The site on Ehrlichia chaffeensis ribonuclease H posed a mixed chemical problem: aliphatic and aromatic side chains lay among acidic and basic ones, so an antibody Fv had to cover nonpolar surface while accommodating the polar groups around it. All structures and outcomes described here were computed, and they remain plausible but untested predictions.

Target sequence: MKDELNKVVIYTDGACSGNPGPGGWAAVLLFDDNEKTICGNDSDTTNNRMELTAVIEALKLLKVAYNVDLYTDSVYVKDGITLWIRKWKVNGWKTANKMPVKNLELWLELDSLANFHKVTWYWVRAHVGDLYNQKADMLARSQIVR

Starting Fv: VH: QVQLQESGPGLVKPSETLSLTCTVSGFTISLTMDHWVRQAPGKGLEWLGVITSRGTTHYNTPFTSRLTISVDTSKNQFSLKLSSVTAADTAVYYCARQLAPYLLHWGQGTLVTVSS VL: EIVLTQSPDFQSVTPKEKVTITCRASQSVENYLHWYQQKPDQSPKLLIKHATTLESGIPSRFSGSGSGTDFTLTINSLEAEDAATYYCQQHDDSTLTFGQGTKLEIK

Predicted complex (target, then binder):
């Protein structure tokens, strides 16, 4: 079962200069005995899209199912995972006004990846002294091309 | 496998400095956070402090004047010095590694006795 | 400074019993509360992370609950090998603290 899967701890962050504007994203993946970092940018994006992209790219990197402990400080990701996505699956991915949800393509990909892995979500506050969250934040900001 | 091993003298005289080293093996992580925790005989766990691979430290308040934690990343080691020891510093000393906001990997512990 | 107070300090227990250990924080730690088991002459071992999530390889008879200031570790049908001292631990910015410990012994 998924409890016998290989383990990974993932920290993600996204940043954007303007909304919309140039943005960056990063993820730090901590396996028991090693570390991998990934990052990227987008010249015309939003903070919320970069937060989603960081999570998506981290999970995509894992080619087999993992037991994932995922840390993010994104309220947007938190609300989507804990509140919105369940309702969206029932209503055909529409808002209350019958409009397609924003960032639909990213949410669909995230949902598929989250069902493939065993993901436990941890919502980090900015003032918790987690050095890996700080690393992800610095890497995401460093990717912003002005 | 990540392994942590404490080393150092098991006996220290009162008023002297307790000095221990933790050697970490089985890993390739670039940013590390490593802790010292102690346990007096028959007592509970007491956190002493943390050091990052970049040398940043935080110490438990009662120890700020006596405690120094250092790191040598080229040797995969971090060290504890506790000055002006008394019998109250007799304890098993553990090193531990943090990868998330909890301590996953622990050393075996080493007993240090403070006695004349 | 966050103080963690465990209850009870000591409990003599019989195999197959349900055992409950509590940890109270002096201020909210949200879900940054973790549980460790320490058997005699061994180093501590992580049991439960973030109040409720079992660490890999830990038997399902262990469970955790709570958030904020009040937390509970439950052993649901105790086994003889569970005789140990149990500690809660919190993490804030740059510091950790442990509860004083709860020792379980077999009758």
């Amino acid at each position: 079962m998924k409890d016998e899967l290989n383990k990974v701890v993932i920290y993600t962050d996204g940043a954007c200069s303007g909304n919309p504007g140039p943005g960056g994203w990063a993820a730090v993946l901590l396996f028991d005995d090693n570390e991998k970092t990934i990052c990227g940018n987008d010249s015309d994006t939003t903070n919320n899209r970069m937060e989603l992209t960081a999570v998506i790219e981290a999970l995509k990197l894992l080619k087999v199912a993992y037991n994932v402990d995922l840390y993010t400080d994104s309220v947007y990701v938190k609300d989507g995972i804990t509140l919105w996505i369940r309702k969206w699956k029932v209503n055909g991915w529409k808002t209350a006004n019958k409009m397609p949800v924003k960032n639909l393509e990213l949410w669909l990909e995230l949902d598929s990846l989250a069902n493939f892995h065993k993901v436990t979500w941890y919502w980090v506050r900015a003032h918790v002294g987690d050095l890996y969250n700080q690393k992800a934040d610095m890497l995401a900001r460093s990717q912003i091309v002005r | 496998q990540v392994q942590l091993q404490e080393s150092g003298p098991g006996l220290v005289k009162p008023s002297e400095t307790l000095s221990l080293t933790c050697t970490v093996s089985g890993f390739t992580i670039s940013l590390t956070m490593d802790h010292w925790v102690r346990q007096a005989p028959g007592k509970g766990l007491e956190w002493l402090g943390v050091i990052t691979s970049r040398g940043t430290t935080h110490y438990n308040t009662p120890f700020t004047s006596r405690l120094t934690i250092s790191v040598d990343t080229s040797k995969n080691q971090f060290s504890l010095k506790l000055s002006s020891v008394t019998a109250a510093d007799t304890a098993v000393y553990y090193c531990a590694r943090q990868l998330a906001p909890y301590l996953l990997h622990w050393g075996q512990g080493t007993l240090v006795t403070v006695s004349s | 400074e966050i103080v963690l107070t465990q209850s009870p300090d000591f409990q003599s227990v019989t195999p197959k019993e349900k055992v409950t250990i509590t940890c109270r924080a002096s201020q909210s730690v949200e879900n940054y509360l973790h549980w460790y088991q320490q058997k005699p002459d061994q180093s501590p071992k992580l049991l439960i992370k973030h109040a409720t999530t079992l660490e890999s390889g830990i038997p399902s008879r262990f469970s955790g609950s709570g958030s904020g200031t009040d937390f509970t570790l439950t052993i649901n049908s105790l086994e003889a090998e569970d005789a140990a001292t149990y500690y809660c631990q919190q993490h804030d910015d740059s510091t950790l603290t442990f509860g004083q410990g709860t020792k379980l012994e077999i009758k």

Binder residues carry the prefix H: (heavy chain) or L: (light chain), and target residues carry none. Numbering is sequential along each chain. Each design was made from, and compared with, the best so far, called the working design.

The first design combined H:M33Q + L:D93T. H:Met33 in CDR-H1 had rested against Leu131 and Tyr132, while L:Asp93 in CDR-L3 had only grazed His127, Val128 and Gly129. Affinity was estimated to be lower than that of the starting Fv. The complex could not be modelled reliably, so no contacts were available to explain the loss.

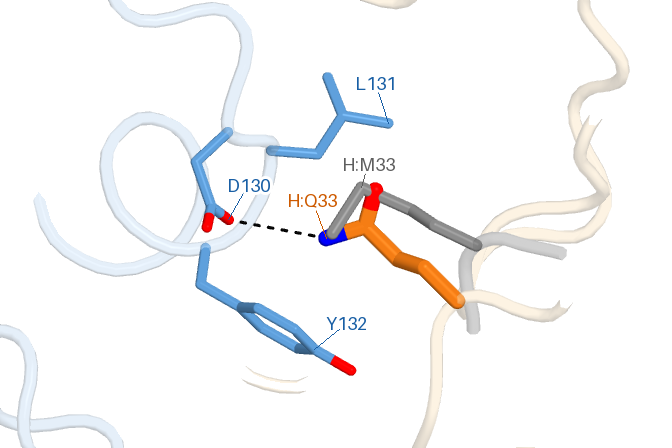
H:M33Q near Asp130, Leu131 and Tyr132, with the old side chain gray, the new one orange and target residues blue. In every panel, a dashed line is a polar contact in that particular model; the discussion ignores those that don't recur across predictions.

In H:S30T + H:Y102F, the original CDR-H1 serine had hydrogen-bonded to Glu35 and Lys135, and the CDR-H3 tyrosine had made marginal contact with Asp69 and Tyr71. Predicted recognition of the target was poorer. No dependable binding geometry emerged, and neither mutation could be singled out.

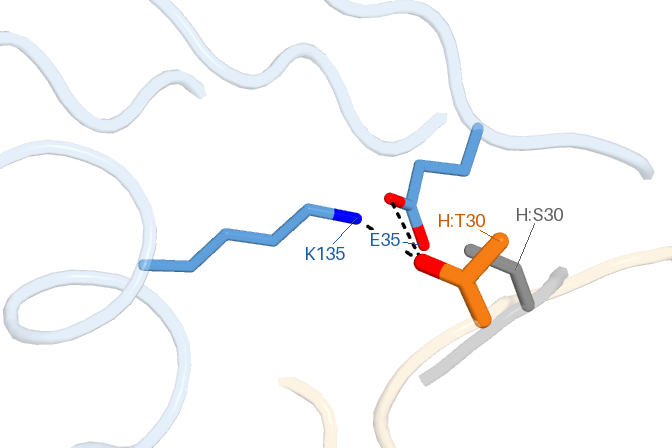
H:S30T beside Glu35 and Lys135.

H:I29Y replaced a CDR-H1 isoleucine that lay against Asn34 and Glu35. The mutation was expected to strengthen binding greatly, and this became the working design. The tyrosine contacted Leu30 and Tyr132 and hydrogen-bonded to the Phe31 backbone. H:Ser30 gained hydrogen bonds to Tyr132, while H:Thr28 lost its bonds to Asp33. A ring that covered nonpolar surface and anchored its polar tip probably accounted for the gain.

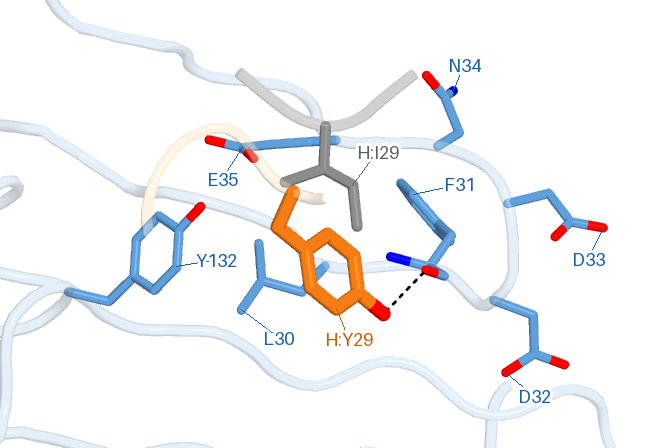
H:I29Y with Leu30, Phe31, Asn34, Glu35 and Tyr132.

H:S30K + H:T52V altered the serine bonded to Glu35, Tyr132 and Lys135, and a CDR-H2 threonine touching Leu131. With both in place, modelled binding was much weaker. The valine still touched Leu131, but the lysine kept only the backbone hydrogen bond to Glu35, against which it also lay. Loss of the serine's polar network was the likelier cause, although the mutations were not separated.

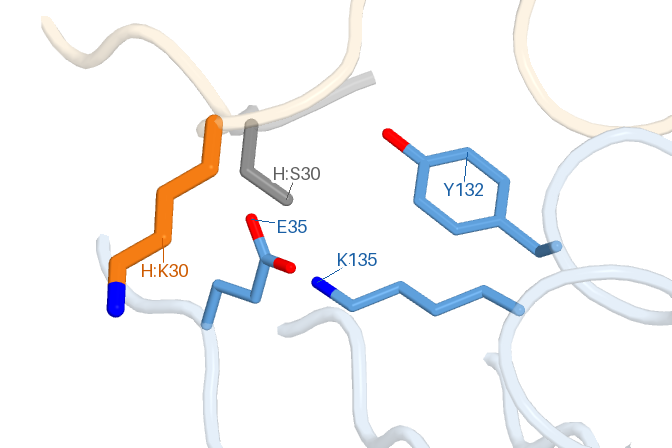
H:S30K with Glu35, Tyr132 and Lys135.

H:Y29F removed the hydroxyl from the tyrosine that contacted Leu30 and Tyr132 and bonded to the Phe31 backbone. Estimated affinity fell below that of the working design. The phenylalanine lay against Leu30, Phe31, Asn34 and Glu35, without the hydrogen bond or the Tyr132 contact, suggesting that an aromatic ring alone was insufficient.

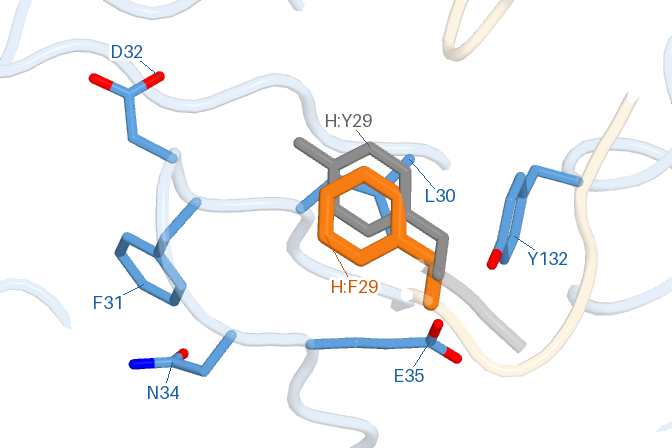
H:Y29F among Leu30, Phe31, Asn34, Glu35 and Tyr132.

H:Y29M + L:E30A changed the same tyrosine together with a CDR-L1 glutamate that formed a salt bridge with Arg125. Recognition was predicted to be poorer. The methionine settled against Asp33, Asn34 and Glu35, H:Ser30 lost its bonds to Tyr132, and the alanine scarcely reached Arg125. Losing either the tyrosine anchor or the salt bridge could have been responsible.

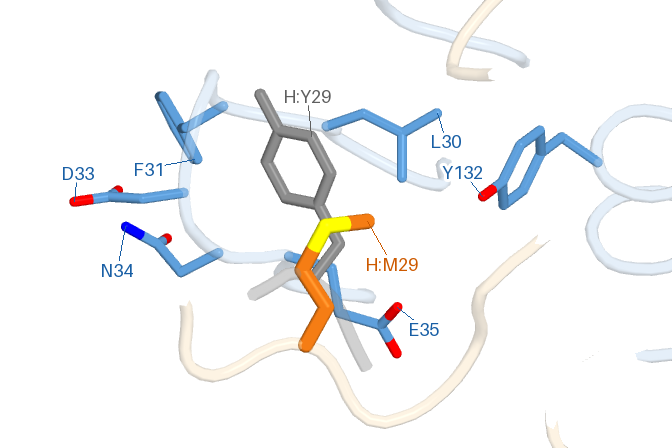
H:Y29M near Leu30, Phe31, Asp33, Asn34, Glu35 and Tyr132, with the old binder superimposed on the new pose.

In H:P101L + L:S56W, the CDR-H3 proline had touched Tyr71, and the CDR-L2 serine had hydrogen-bonded to Glu4. The pair was expected to strengthen binding and was carried forward. The leucine reached Val128 and Asp130, and the tryptophan lay against Lys7 and Asn67. The larger side chains may have buried enough surface to outweigh losses that included the salt bridge from L:Glu55 to Lys7, but their separate contributions were unknown.

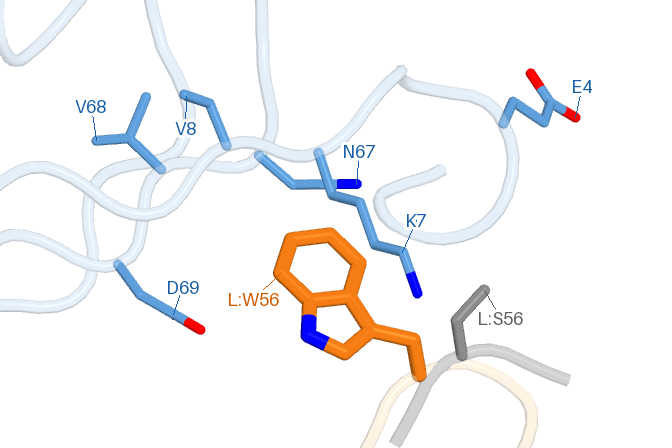
L:S56W with Glu4, Lys7, Asn67 and Asp69.

H:L99Y + L:H91Q replaced a CDR-H3 leucine at the fringe of Val9 and Leu30, and a CDR-L3 histidine resting on Gly129. With these mutations, computed binding was weaker than for the working design. The tyrosine engaged Val9, whereas the glutamine largely withdrew from Gly129. That withdrawal or the tyrosine's bulk may have been costly, but the contacts did not settle which.

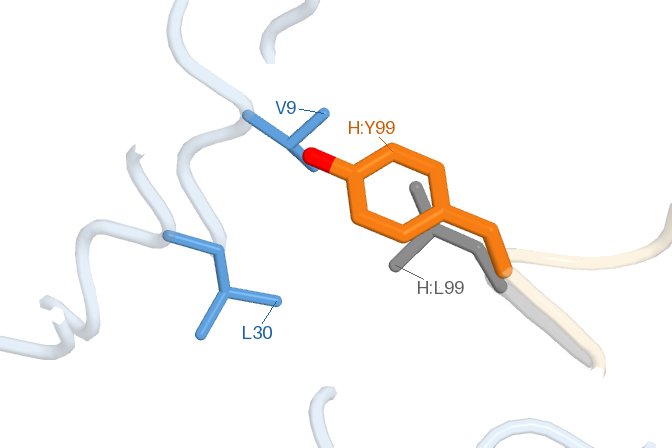
H:L99Y beside Val9 and Leu30.

H:L31D put a carboxylate in place of a CDR-H1 leucine that lay against Leu131, Tyr132 and Lys135 on a target helix. Affinity was estimated to be lower. The aspartate kept the backbone hydrogen bond to Tyr132 and formed a salt bridge with Lys135, but H:Tyr29 and H:Ser30 lost their hold on Tyr132. The charge pair apparently did not repay the cost of desolvating an acid against this largely nonpolar patch.

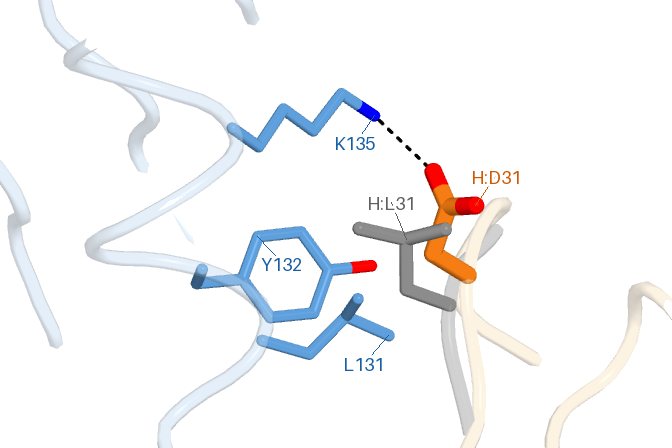
H:L31D with Leu131, Tyr132 and Lys135.

H:F27R exchanged a CDR-H1 phenylalanine that contacted Asp33 and Asn34. Modelled recognition was poorer. The arginine retained those contacts, reached Asp32 and hydrogen-bonded to the Asp33 backbone. These additions did not explain the result, although no salt bridge formed to offset the likely cost of confining a flexible, charged side chain.

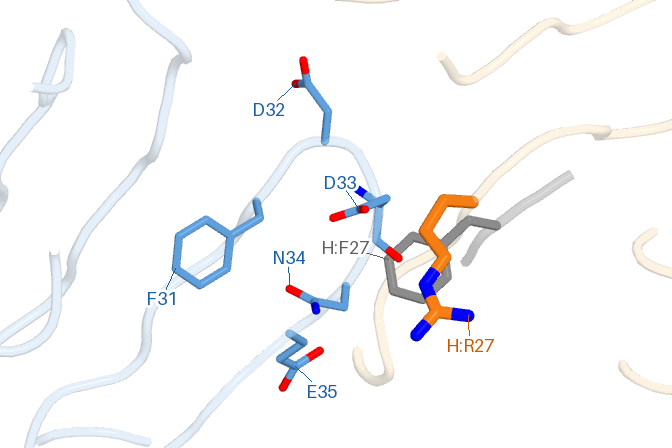
H:F27R beside the target segment from Phe31 to Glu35.

H:S30I substituted a branched hydrocarbon for the serine side chain bonded to Glu35 and Tyr132. The mutation was expected to weaken binding greatly. Of this position's hydrogen bonds, only the one from its backbone to Glu35 survived. As a lone mutation, it supported the inference that the position needed a small hydroxyl-bearing residue.

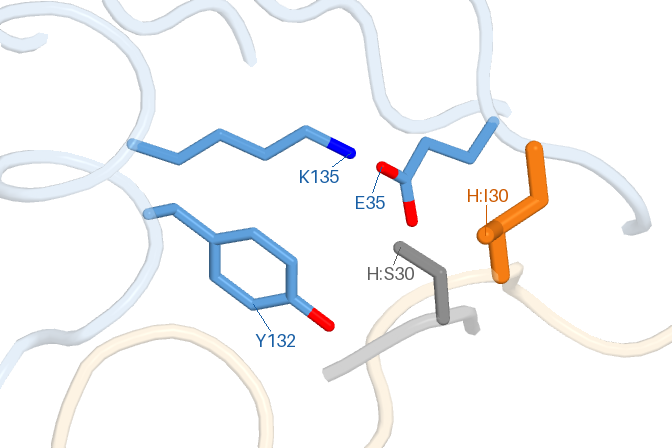
H:S30I with Glu35, Tyr132 and Lys135.

H:Y29F + H:L31F changed both the tyrosine bonded to Phe31 and the leucine lying on Leu131, Tyr132 and Lys135. With both phenylalanines in place, predicted binding was much weaker. Each ring kept its predecessor's packing partners, and only the Phe31 hydrogen bond disappeared. Because H:Y29F alone had cost less in an earlier working design, a poor fit of H:Phe31 may have added to the penalty, though the contacts did not show it.

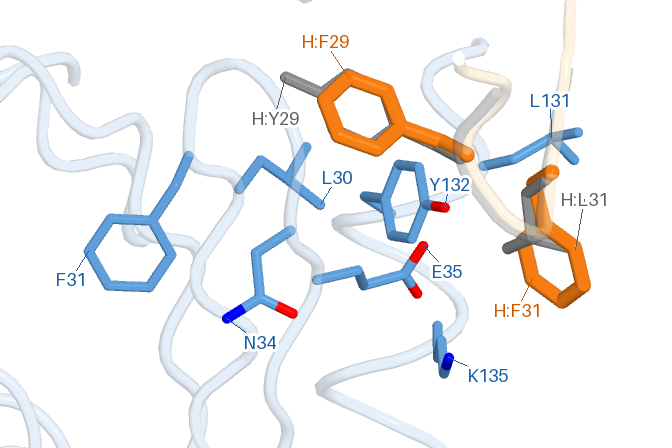
H:Y29F + H:L31F with Leu30, Phe31, Leu131, Tyr132 and Lys135.

H:Y29A cut the side chain spanning Leu30, Phe31 and Tyr132 back to a methyl group. Estimated affinity was lower than that of the working design. The alanine only brushed Glu35 and Tyr132, and CDR-L1 lost contacts with Arg125 and Val128. Removal of both the ring and its hydrogen bond was the probable cause.

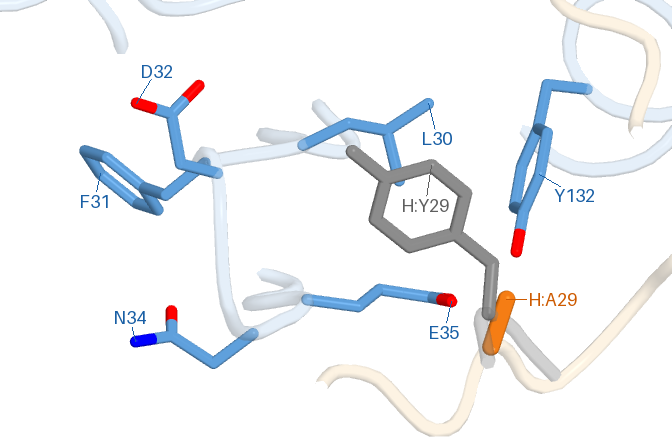
H:Y29A near Leu30, Phe31, Glu35 and Tyr132.

H:F27N placed a small amide where the phenylalanine had touched Asp33 and Asn34. Predicted recognition was essentially intact, and the working design was left unchanged. The asparagine made no persistent contact with the target, which implied that the ring had contributed little.

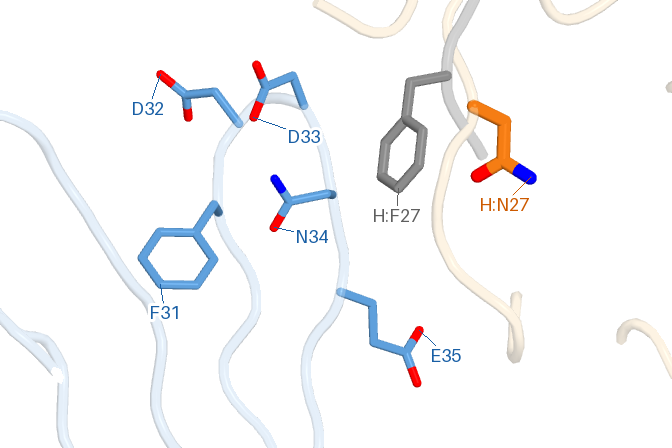
H:F27N beside the target segment from Phe31 to Glu35.

In H:T52E + L:T53S, the CDR-H2 threonine had contacted Leu131, and the CDR-L2 threonine had only skimmed Thr120 and Tyr122. The pair was expected to strengthen binding and was retained. The glutamate stayed against Leu131, while the serine lay against Tyr122 and hydrogen-bonded to it. H:Gln98 also gained a bond to the Gly129 backbone. The smaller serine may have brought its hydroxyl closer to Tyr122, but neither mutation was examined alone.

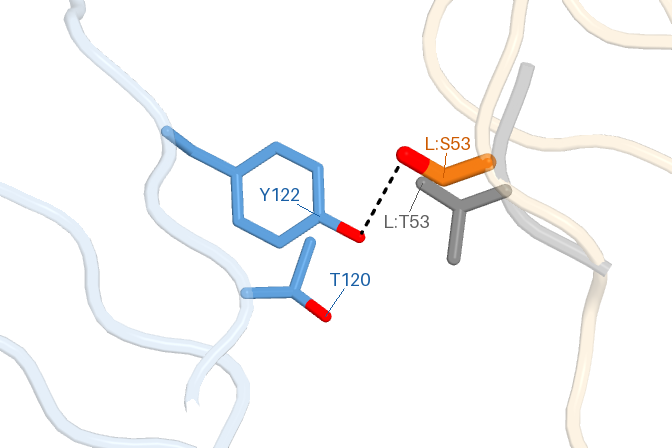
L:T53S with Thr120 and Tyr122.

The best design overall carried H:I29Y + H:T52E + H:P101L + L:T53S + L:S56W. It was predicted to bind far better than the starting Fv, and its interface was modelled with confidence.

Final sequence: VH: QVQLQESGPGLVKPSETLSLTCTVSGFTYSLTMDHWVRQAPGKGLEWLGVIESRGTTHYNTPFTSRLTISVDTSKNQFSLKLSSVTAADTAVYYCARQLALYLLHWGQGTLVTVSS VL: EIVLTQSPDFQSVTPKEKVTITCRASQSVENYLHWYQQKPDQSPKLLIKHATSLEWGIPSRFSGSGSGTDFTLTINSLEAEDAATYYCQQHDDSTLTFGQGTKLEIK

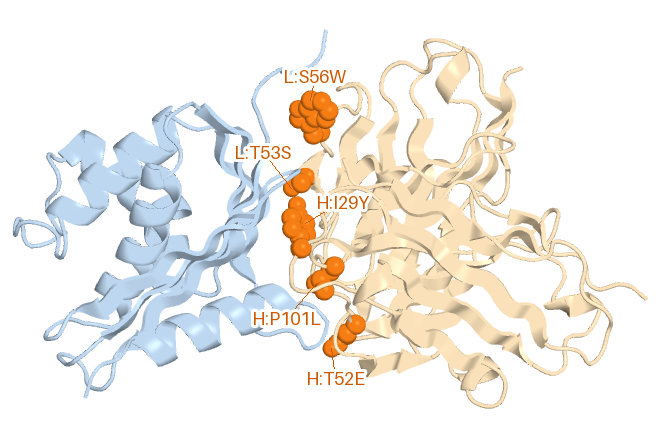
The whole final complex, with the target pale blue, the binder pale orange and side chains that differ from the start as orange spheres.

Taken together, the predictions favored an interface built on CDR-H1. They called for tyrosine at H:29, with its ring against Leu30 and Tyr132 and its hydroxyl bonded to the Phe31 backbone. They also called for serine at H:30 to hydrogen-bond with Glu35, Tyr132 and Lys135, and for leucine at H:31 to cover the target helix. H:27 tolerated either phenylalanine or asparagine. Beyond this core, H:Leu101 with L:Trp56 extended the packing to the loop around Asp130 and to Lys7, and H:Glu52 with L:Ser53 added a bond to Tyr122, each combination being supported only as a pair.

The predictions argued against removing the hydroxyl or ring at H:29, placing bulkier residues at H:30, or introducing aspartate at H:31 or arginine at H:27. An opposite charge nearby on the target was not enough to justify a charged substitution. Well-fitted nonpolar contacts and precisely placed hydroxyls were the better guide to predicted binding.